# Fitting an antibody to acyl carrier protein

The surface this antibody Fv covers on bacterial acyl carrier protein is made of short helical stretches and their neighbouring loops, where exposed hydrophobic side chains lie among acidic and polar ones. All structures and binding effects described here are inferred by computation, and none has been measured.

Target sequence: MDKNDVKARVKKVIAQVLNLDEAEIGDNANFVFDLGADSRQSLELVAAFEEEFDIEMDEDKALEVQNVADAVEFIAQYLD

Starting antibody: VH: QVQLQESGPGLVKPSQTLSLTCSFSGFSESSSELSFGWIRQPSGKGLEWLAYISEEDNKAYNPSLKSRLTISKDTSKNQVSLKITSVTAADTAVYFCARVVGTYFDYWGQGTLVTVSS VL: DIQMTQSTSSLSASVGDRVTITCRASQRLIIFVAWYQQKPGKAVKLLIYYASKLQSGVPSRFSGSGSGTDYTLTISSLQQEDFATYFCQQLLQLPITFGQGTKLEIK

This is the structural model for those sequences.
């Protein structure tokens, strides 16, 4: 999987779950401090990423991911 | 080595603006992340988060003080600054700056005491 | 806002003791807890992040555990340098909030 494609899809999911403009999501944005995610949204992000990429992630490890760049790297590990 | 050092006025009169500076060093060679926060501790009380600034200059504030706080960063001077307007005795505290990783603070300064007294 | 409660404000113990410090959150935190050590006049030191992960350079006698609303910091064999105040922090959402602290004292 092309990591630029993964990044674009990650930002799309974040924009949908957090109700943000996709263009305003920085490549290194912090989910809590920069994007304002709360506890429910953090769980929704994990579930939404699983749906978008058709994968099952370790929930605790997925929740340790706190920025867009790290999310791209983490999700890429699950893809062929 | 990562280092953070706060400096402040020591004593401020009520209604004035409190200005604090945090000098940081060692980050550019050990990490590219330059995100910082300010935390304070009133005497005999717990820690209170005040503000955050990201590497990209995005900012967040504690909503209980939001209208009084301004955080800024000058990377050319390796400094993070915090201003608190209209101070009262309730703003007397030790003020810390710290580096932010994720949502936690991995390196802290030693703190600087600010006393608000008439 | 998520409130963090450390019900014990002061705890006395001897060198060599196993010590447990507790923190309760007003809502479920999953893994989003950090623990800090504070000594007077010193920089605050991160010990534990994501509930159970040990920060680099922190002695292995420190450990963290918990889930849901209840979290603990454990010192397996207390050393002289461990007498300090310990704070928990929730990492889940803004505003970032801390427990009131538990002071660990000799005897």
């Amino acid at each position: 999987m092309d990591k630029n494609d993964v990044k674009a899809r990650v930002k799309k999911v974040i924009a949908q779950v957090l109700n943000l403009d996709e263009a305003e999501i920085g490549d290194n944005a912090n989910f809590v401090f920069d994007l304002g995610a709360d506890s429910r949204q953090s769980l929704e992000l994990v579930a939404a990423f699983e749906e978008e990429f058709d994968i099952e992630m370790d929930e605790d490890k997925a929740l340790e991911v706190q920025n867009v760049a790290d999310a791209v790297e983490f999700i890429a590990q699950y893809l062929d | 080595q990562v280092q953070l050092q706060e400096s402040g006025p020591g004593l401020v009169k009520p209604s004035q603006t409190l200005s604090l500076t945090c000098s940081f060093s060692g980050f550019s060679e050990s990490s590219s992340e330059l995100s910082f926060g300010w935390i304070r501790q009133p005497s005999g009380k717990g820690l209170e988060w005040l503000a955050y600034i990201s590497e990209e200059d995005n900012k967040a504030y504690n909503p209980s003080l939001k209208s009084r706080l301004t955080i800024s960063k000058d990377t050319s001077k390796n400094q993070v600054s915090l201003k608190i307007t209209s101070v009262t005795a309730a703003d007397t505290a030790v003020y810390f700056c710290a580096r932010v990783v994720g949502t936690y603070f991995d390196y802290w300064g030693q703190g600087t005491l600010v006393t608000v007294s008439s | 806002d998520i409130q963090m409660t450390q019900s014990t404000s002061s705890l006395s113990a001897s060198v060599g003791d196993r010590v447990t410090i507790t923190c309760r959150a007003s809502q479920r935190l999953i893994i989003f807890v950090a623990w800090y050590q504070q000594k007077p006049g010193k920089a605050v030191k991160l010990l534990i992040y994501y509930a159970s992960k040990l920060q680099s350079g922190v002695p292995s006698r420190f450990s963290g555990s918990g889930s849901g609303t209840d979290y603990t910091l454990t010192i397996s064999s207390l050393q002289q340098e461990d007498f300090a105040t310990y704070f928990c922090q929730q990492l889940l959402q803004l505003p970032i909030t801390f427990g009131q602290g538990t002071k660990l004292e000799i005897k």

Residues are numbered sequentially along each chain rather than by an antibody scheme. Each mutant is made from the running best, initially the starting antibody, and compared with it.

## The loops around target Val32 and Phe33

Light Leu91, in CDR-L3, only grazes target Val32. What does shortening it with Leu91Val do?

Predicted binding is unchanged, and leucine stays. Valine grazes Val32 in the same way, so the removed carbon probably contributes little to the interface.

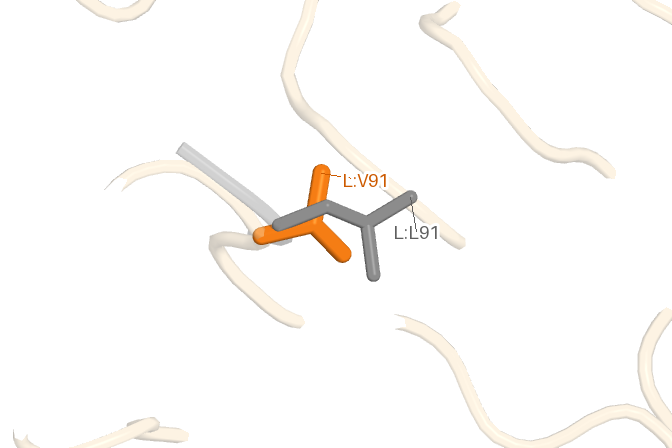
Light Leu91Val, with the old side chain gray and the new one orange; target residues, blue in these close-ups, are too distant to be drawn here. These views use one predicted model apiece and draw its polar contacts as dashes; some don't hold up in repeat predictions, and the text doesn't count them.

Heavy Val100, in CDR-H3, rests against target Phe33. How does the much larger side chain of Val100Trp fare?

It ranks far worse and is dropped. The complex can no longer be modelled reliably, which suggests that the indole needs more room than the space beside Phe33 offers.

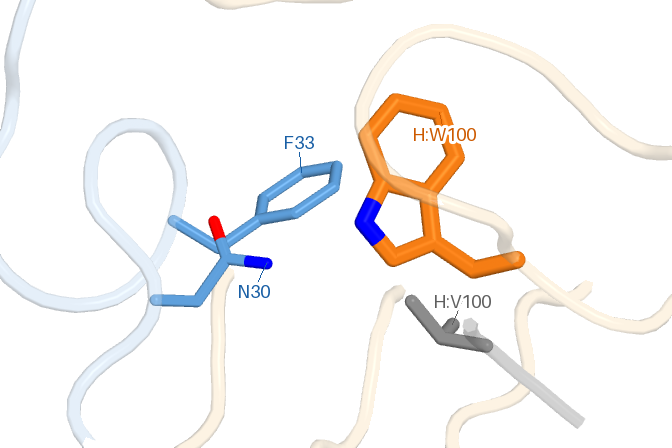
Heavy Val100Trp beside target Asn30 and Phe33.

Heavy Tyr52, in CDR-H2, also lies against target Phe33. What happens when Tyr52Phe removes its hydroxyl?

Predicted binding is reduced, so tyrosine is kept. No dependable binding arrangement emerges, and the starting contacts do not explain the loss, since the ring remains. The hydroxyl may suit the polar surroundings near target Asp34.

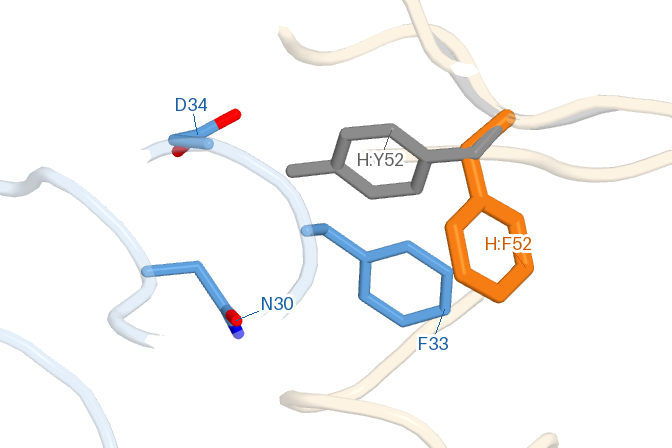
Heavy Tyr52Phe, overlaid on the earlier design's pose, with target Asn30, Phe33 and Asp34.

## The second CDR of each chain

Light Tyr50, in CDR-L2, leans on target Glu64 and hydrogen-bonds to its backbone. What follows from Tyr50Asn?

The substitution is predicted to be neutral and is not adopted. Asparagine merely brushes target Gln66, while light Ile30 loses its contact with target Leu43 and light Ile31 its contact with target Leu63. Why these losses cost nothing is unclear from the contacts.

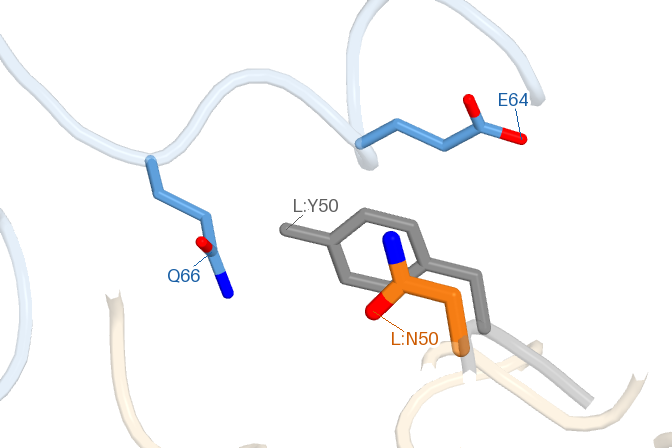
Light Tyr50Asn with target Glu64 and Gln66.

Heavy Ala60, in CDR-H2, just reaches target Phe33. Does extending it with Ala60Leu make a difference?

This mutant ranks about level with the running best, which keeps alanine. Leucine does settle against Phe33, but the hydrogen bond from light Gln27 to target Ser39 disappears, so gain and loss may cancel.

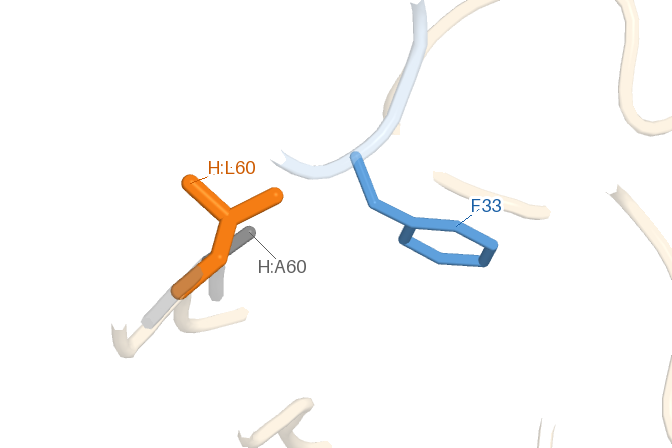
Heavy Ala60Leu next to target Phe33.

Heavy Glu56, in the same loop, makes glancing contact with target Asn28. What is the effect of removing its charge with Glu56Ala?

No change in affinity is expected, and glutamate remains. Alanine has no consistent contact with the target, suggesting that the original one is worth little in this design.

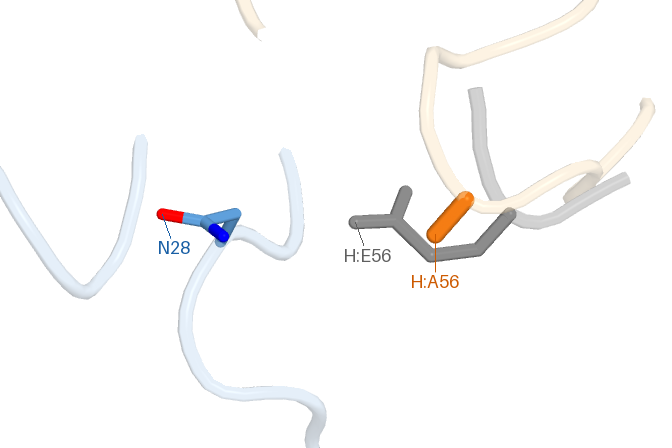
Heavy Glu56Ala near target Asn28.

## Light-chain contacts in CDR-L1 and CDR-L3

Light Ile31, in CDR-L1, lies across target Asp60, Leu63 and Glu64. How does the polar substitution Ile31Gln compare?

Predicted binding holds steady, and the running best stays as it is. Glutamine keeps no lasting hold on the target, so the isoleucine's packing appears dispensable.

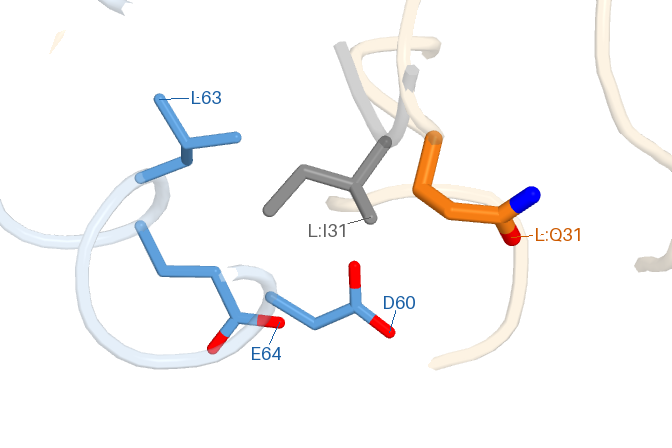
Light Ile31Gln with target Asp60, Leu63 and Glu64.

What if light Ile31Tyr presents an aromatic ring to those same target residues?

This too is predicted to be neutral and is set aside. Tyrosine touches only Asp60. With aliphatic, amide and aromatic side chains ranking alike, the position probably lies on a tolerant edge of the interface.

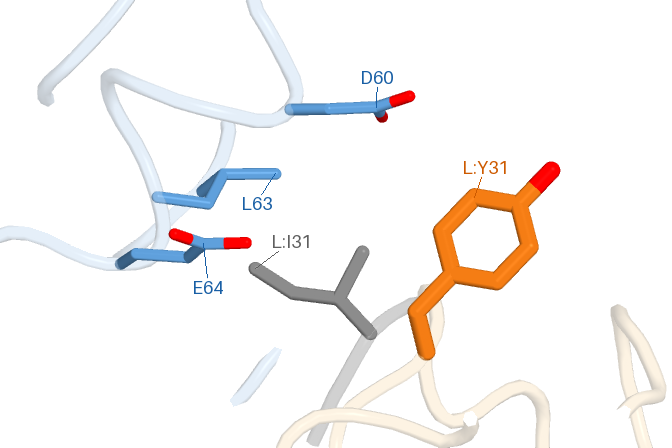
Light Ile31Tyr with target Asp60, Leu63 and Glu64.

Light Gln93, in CDR-L3, sits against target Asp38 and hydrogen-bonds to the backbone of target Ser39. What does Gln93Tyr bring?

It is expected to reduce affinity and is discarded. The mutant's placement on the target is uncertain. A rigid ring probably cannot put a polar group where the flexible glutamine meets the backbone.

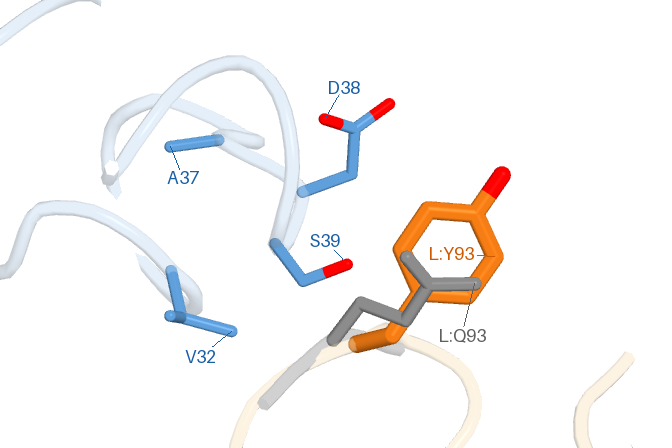
Light Gln93Tyr among target Val32, Ala37, Asp38 and Ser39.

## The heavy chain at target Phe33 and Asp34

Heavy Asn58, in CDR-H2, rests on target Asp34. What comes of trading its amide for a hydrophobic branch with Asn58Val?

Predicted binding is unaffected, and asparagine is retained. Valine also rests on Asp34, so a similar size may be enough for this contact.

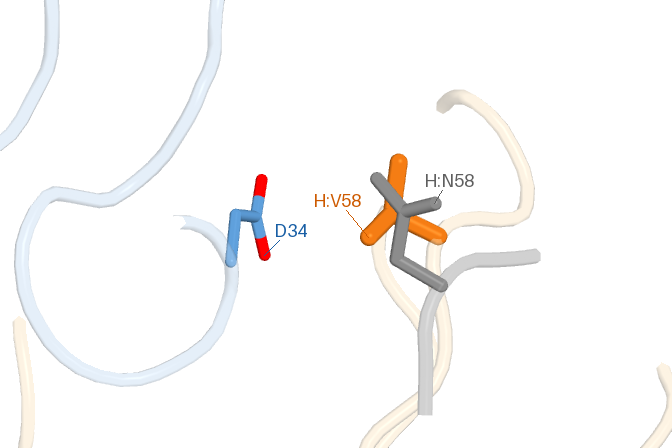
Heavy Asn58Val beside target Asp34.

Where heavy Val100 meets target Phe33, how does the single ring of Val100Phe perform?

It is predicted to be strongly deleterious, leaving valine in place. No reliable complex is obtained. Aromatic rings often pack well together, but this one, like tryptophan, probably crowds the space Phe33 occupies.

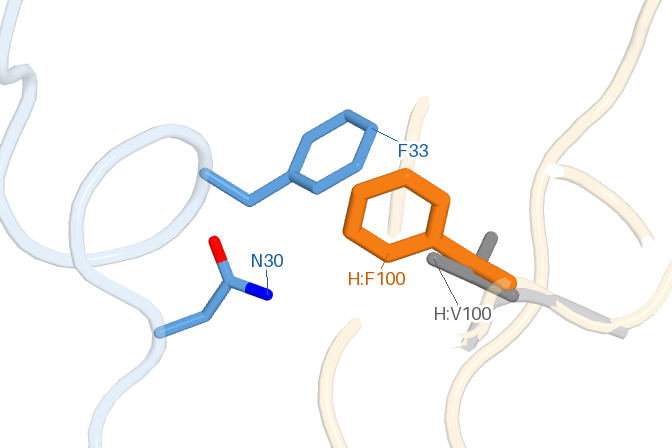
Heavy Val100Phe, overlaid on the earlier design's pose, with target Asn30 and Phe33.

Heavy Tyr52Asn replaces the ring lying against target Phe33 with a short polar side chain. Where does it rank?

It ranks far worse and is rejected, with no trustworthy structure to inspect. The penalty exceeds that for phenylalanine, suggesting that the ring and the hydroxyl both contribute and that asparagine is too short to stand in for either.

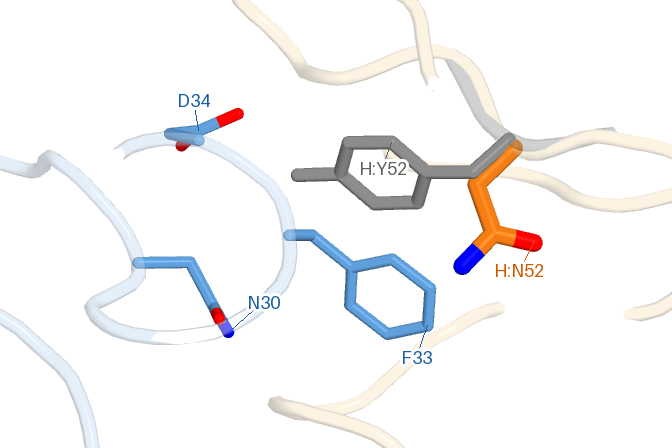
Heavy Tyr52Asn, overlaid on the earlier design's pose, with target Asn30, Phe33 and Asp34.

What if the valine touching target Phe33 becomes small and polar, as in heavy Val100Ser?

Predicted binding is reduced, though less than with the aromatic replacements, and valine stays. The binding arrangement is again unresolved. Serine presumably fits but gives up hydrophobic contact, so the position seems to need a side chain both compact and nonpolar.

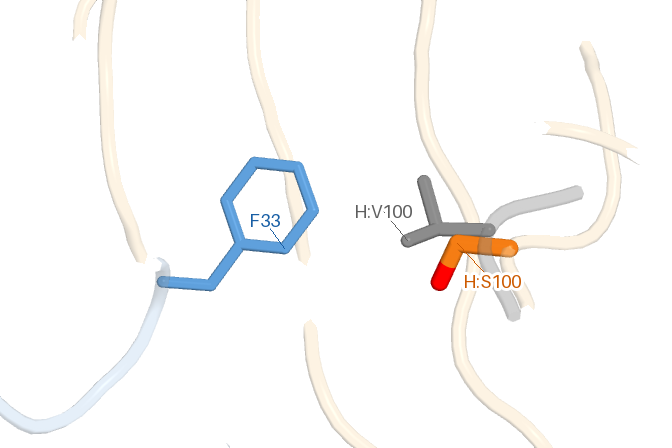
Heavy Val100Ser next to target Phe33.

Heavy Ala60 has only marginal contact with target Phe33. What results from placing a ring there with Ala60Phe?

A large loss of affinity is expected, and the substitution is abandoned. The antibody cannot be placed with any certainty. Since leucine is tolerated, the likely problem is the ring's greater bulk and rigidity.

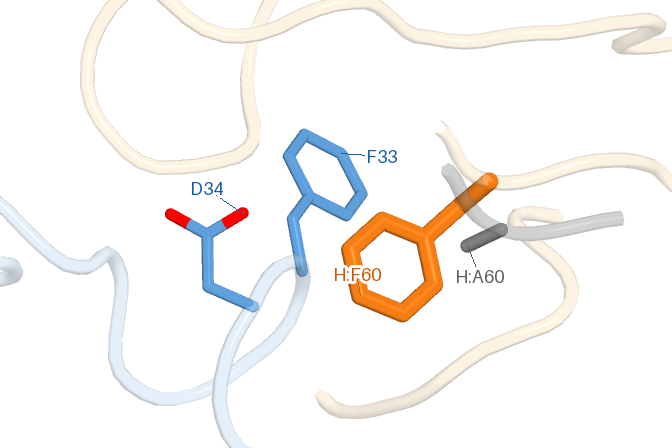
Heavy Ala60Phe with target Phe33 and Asp34.

## Around target Gln66 and Ser42

Light Phe32, in CDR-L1, presses against target Leu63. What does adding a hydroxyl with Phe32Tyr do?

Predicted binding is improved, and this mutant becomes the running best. Tyrosine keeps the packing and adds hydrogen bonds to the Leu63 backbone and to target Gln66. The ring probably already points toward these polar partners, letting the hydroxyl reach them with little rearrangement.

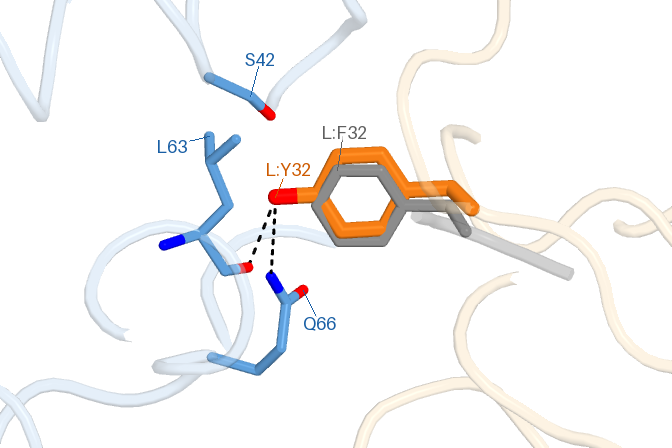
Light Phe32Tyr with target Ser42, Leu63 and Gln66.

Heavy Gly102, in CDR-H3, hydrogen-bonds through its backbone to target Asn30. With light Tyr32 in place, how does Gly102Asn fare?

It ranks far better and is carried forward. Asparagine preserves the backbone bond, adds hydrogen bonds to target Asn30 and Asn67, and lies against target Gln66. An amide can both donate and accept hydrogen bonds, which probably suits this amide-rich patch.

Contacts shift elsewhere too. Heavy Tyr52 now touches and hydrogen-bonds to target Asp34, and heavy Thr103 gains a hydrogen bond to target Gln66 while light Tyr32 loses its own. Some of the benefit may come from this wider adjustment.

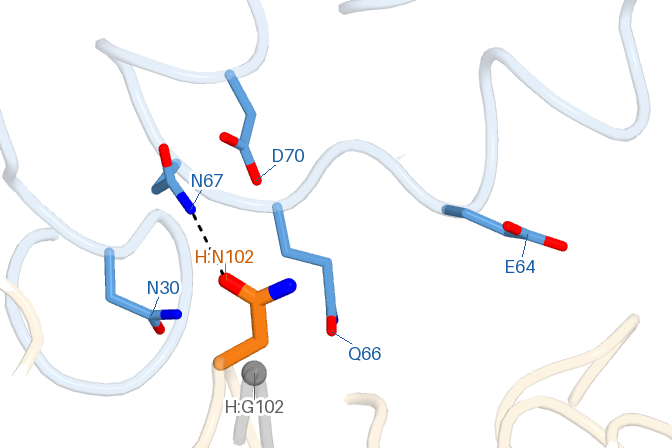
Heavy Gly102Asn among target Asn30, Glu64, Gln66, Asn67 and Asp70.

Light Leu92, in CDR-L3, contacts target Ser39. Does moving its branch point with Leu92Ile matter?

The substitution is expected to enhance affinity and joins the running best. Isoleucine touches both Ser39 and target Ser42, suggesting that the same volume, differently shaped, fits this turn of helix more closely.

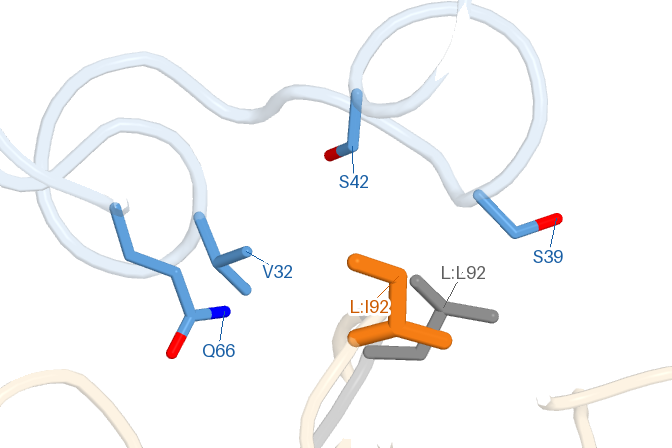
Light Leu92Ile with target Val32, Ser39, Ser42 and Gln66.

## The interface as a whole

The best design overall carries light Phe32Tyr + heavy Gly102Asn + light Leu92Ile. It ranks far better than the starting antibody, and its interface is predicted with confidence.

Final sequence: VH: QVQLQESGPGLVKPSQTLSLTCSFSGFSESSSELSFGWIRQPSGKGLEWLAYISEEDNKAYNPSLKSRLTISKDTSKNQVSLKITSVTAADTAVYFCARVVNTYFDYWGQGTLVTVSS VL: DIQMTQSTSSLSASVGDRVTITCRASQRLIIYVAWYQQKPGKAVKLLIYYASKLQSGVPSRFSGSGSGTDYTLTISSLQQEDFATYFCQQLIQLPITFGQGTKLEIK

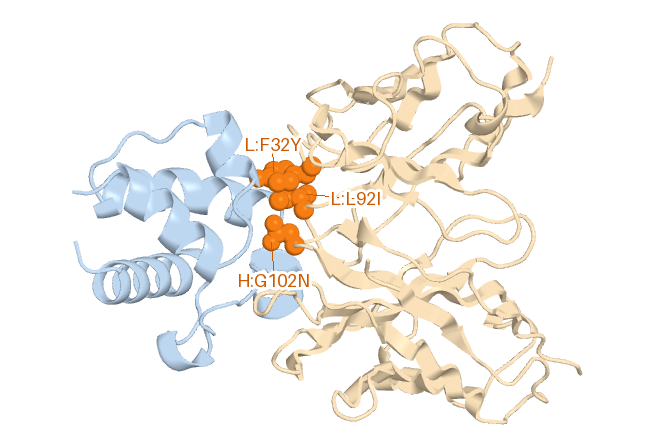
The final complex, with the target pale blue, the antibody pale orange and the side chains that differ from the start as orange spheres.

The predictions favor a snug hydrophobic pocket for target Phe33, lined by heavy Trp49, Tyr52, Val100 and Thr103 and light Leu94 and Ile96. Heavy position 100 does best with compact, nonpolar valine, and heavy position 52 with both the ring and the hydroxyl of tyrosine.

Around that pocket, they favor well-placed hydrogen-bonding groups: asparagine at heavy 102 for target Asn30 and Asn67, tyrosine at light 32 for the target Leu63 backbone, and glutamine at light 93 for the target Ser39 backbone. Isoleucine at light 92 suits the helix at target Ser39 and Ser42. Light positions 31, 50 and 91 and heavy positions 56 and 58 tolerate the substitutions tried, without gaining from them.

For predicted affinity, the changes to avoid are aromatic bulk at heavy 60, heavy 100 or light 93, serine at heavy 100, and loss of either the ring or the hydroxyl at heavy 52.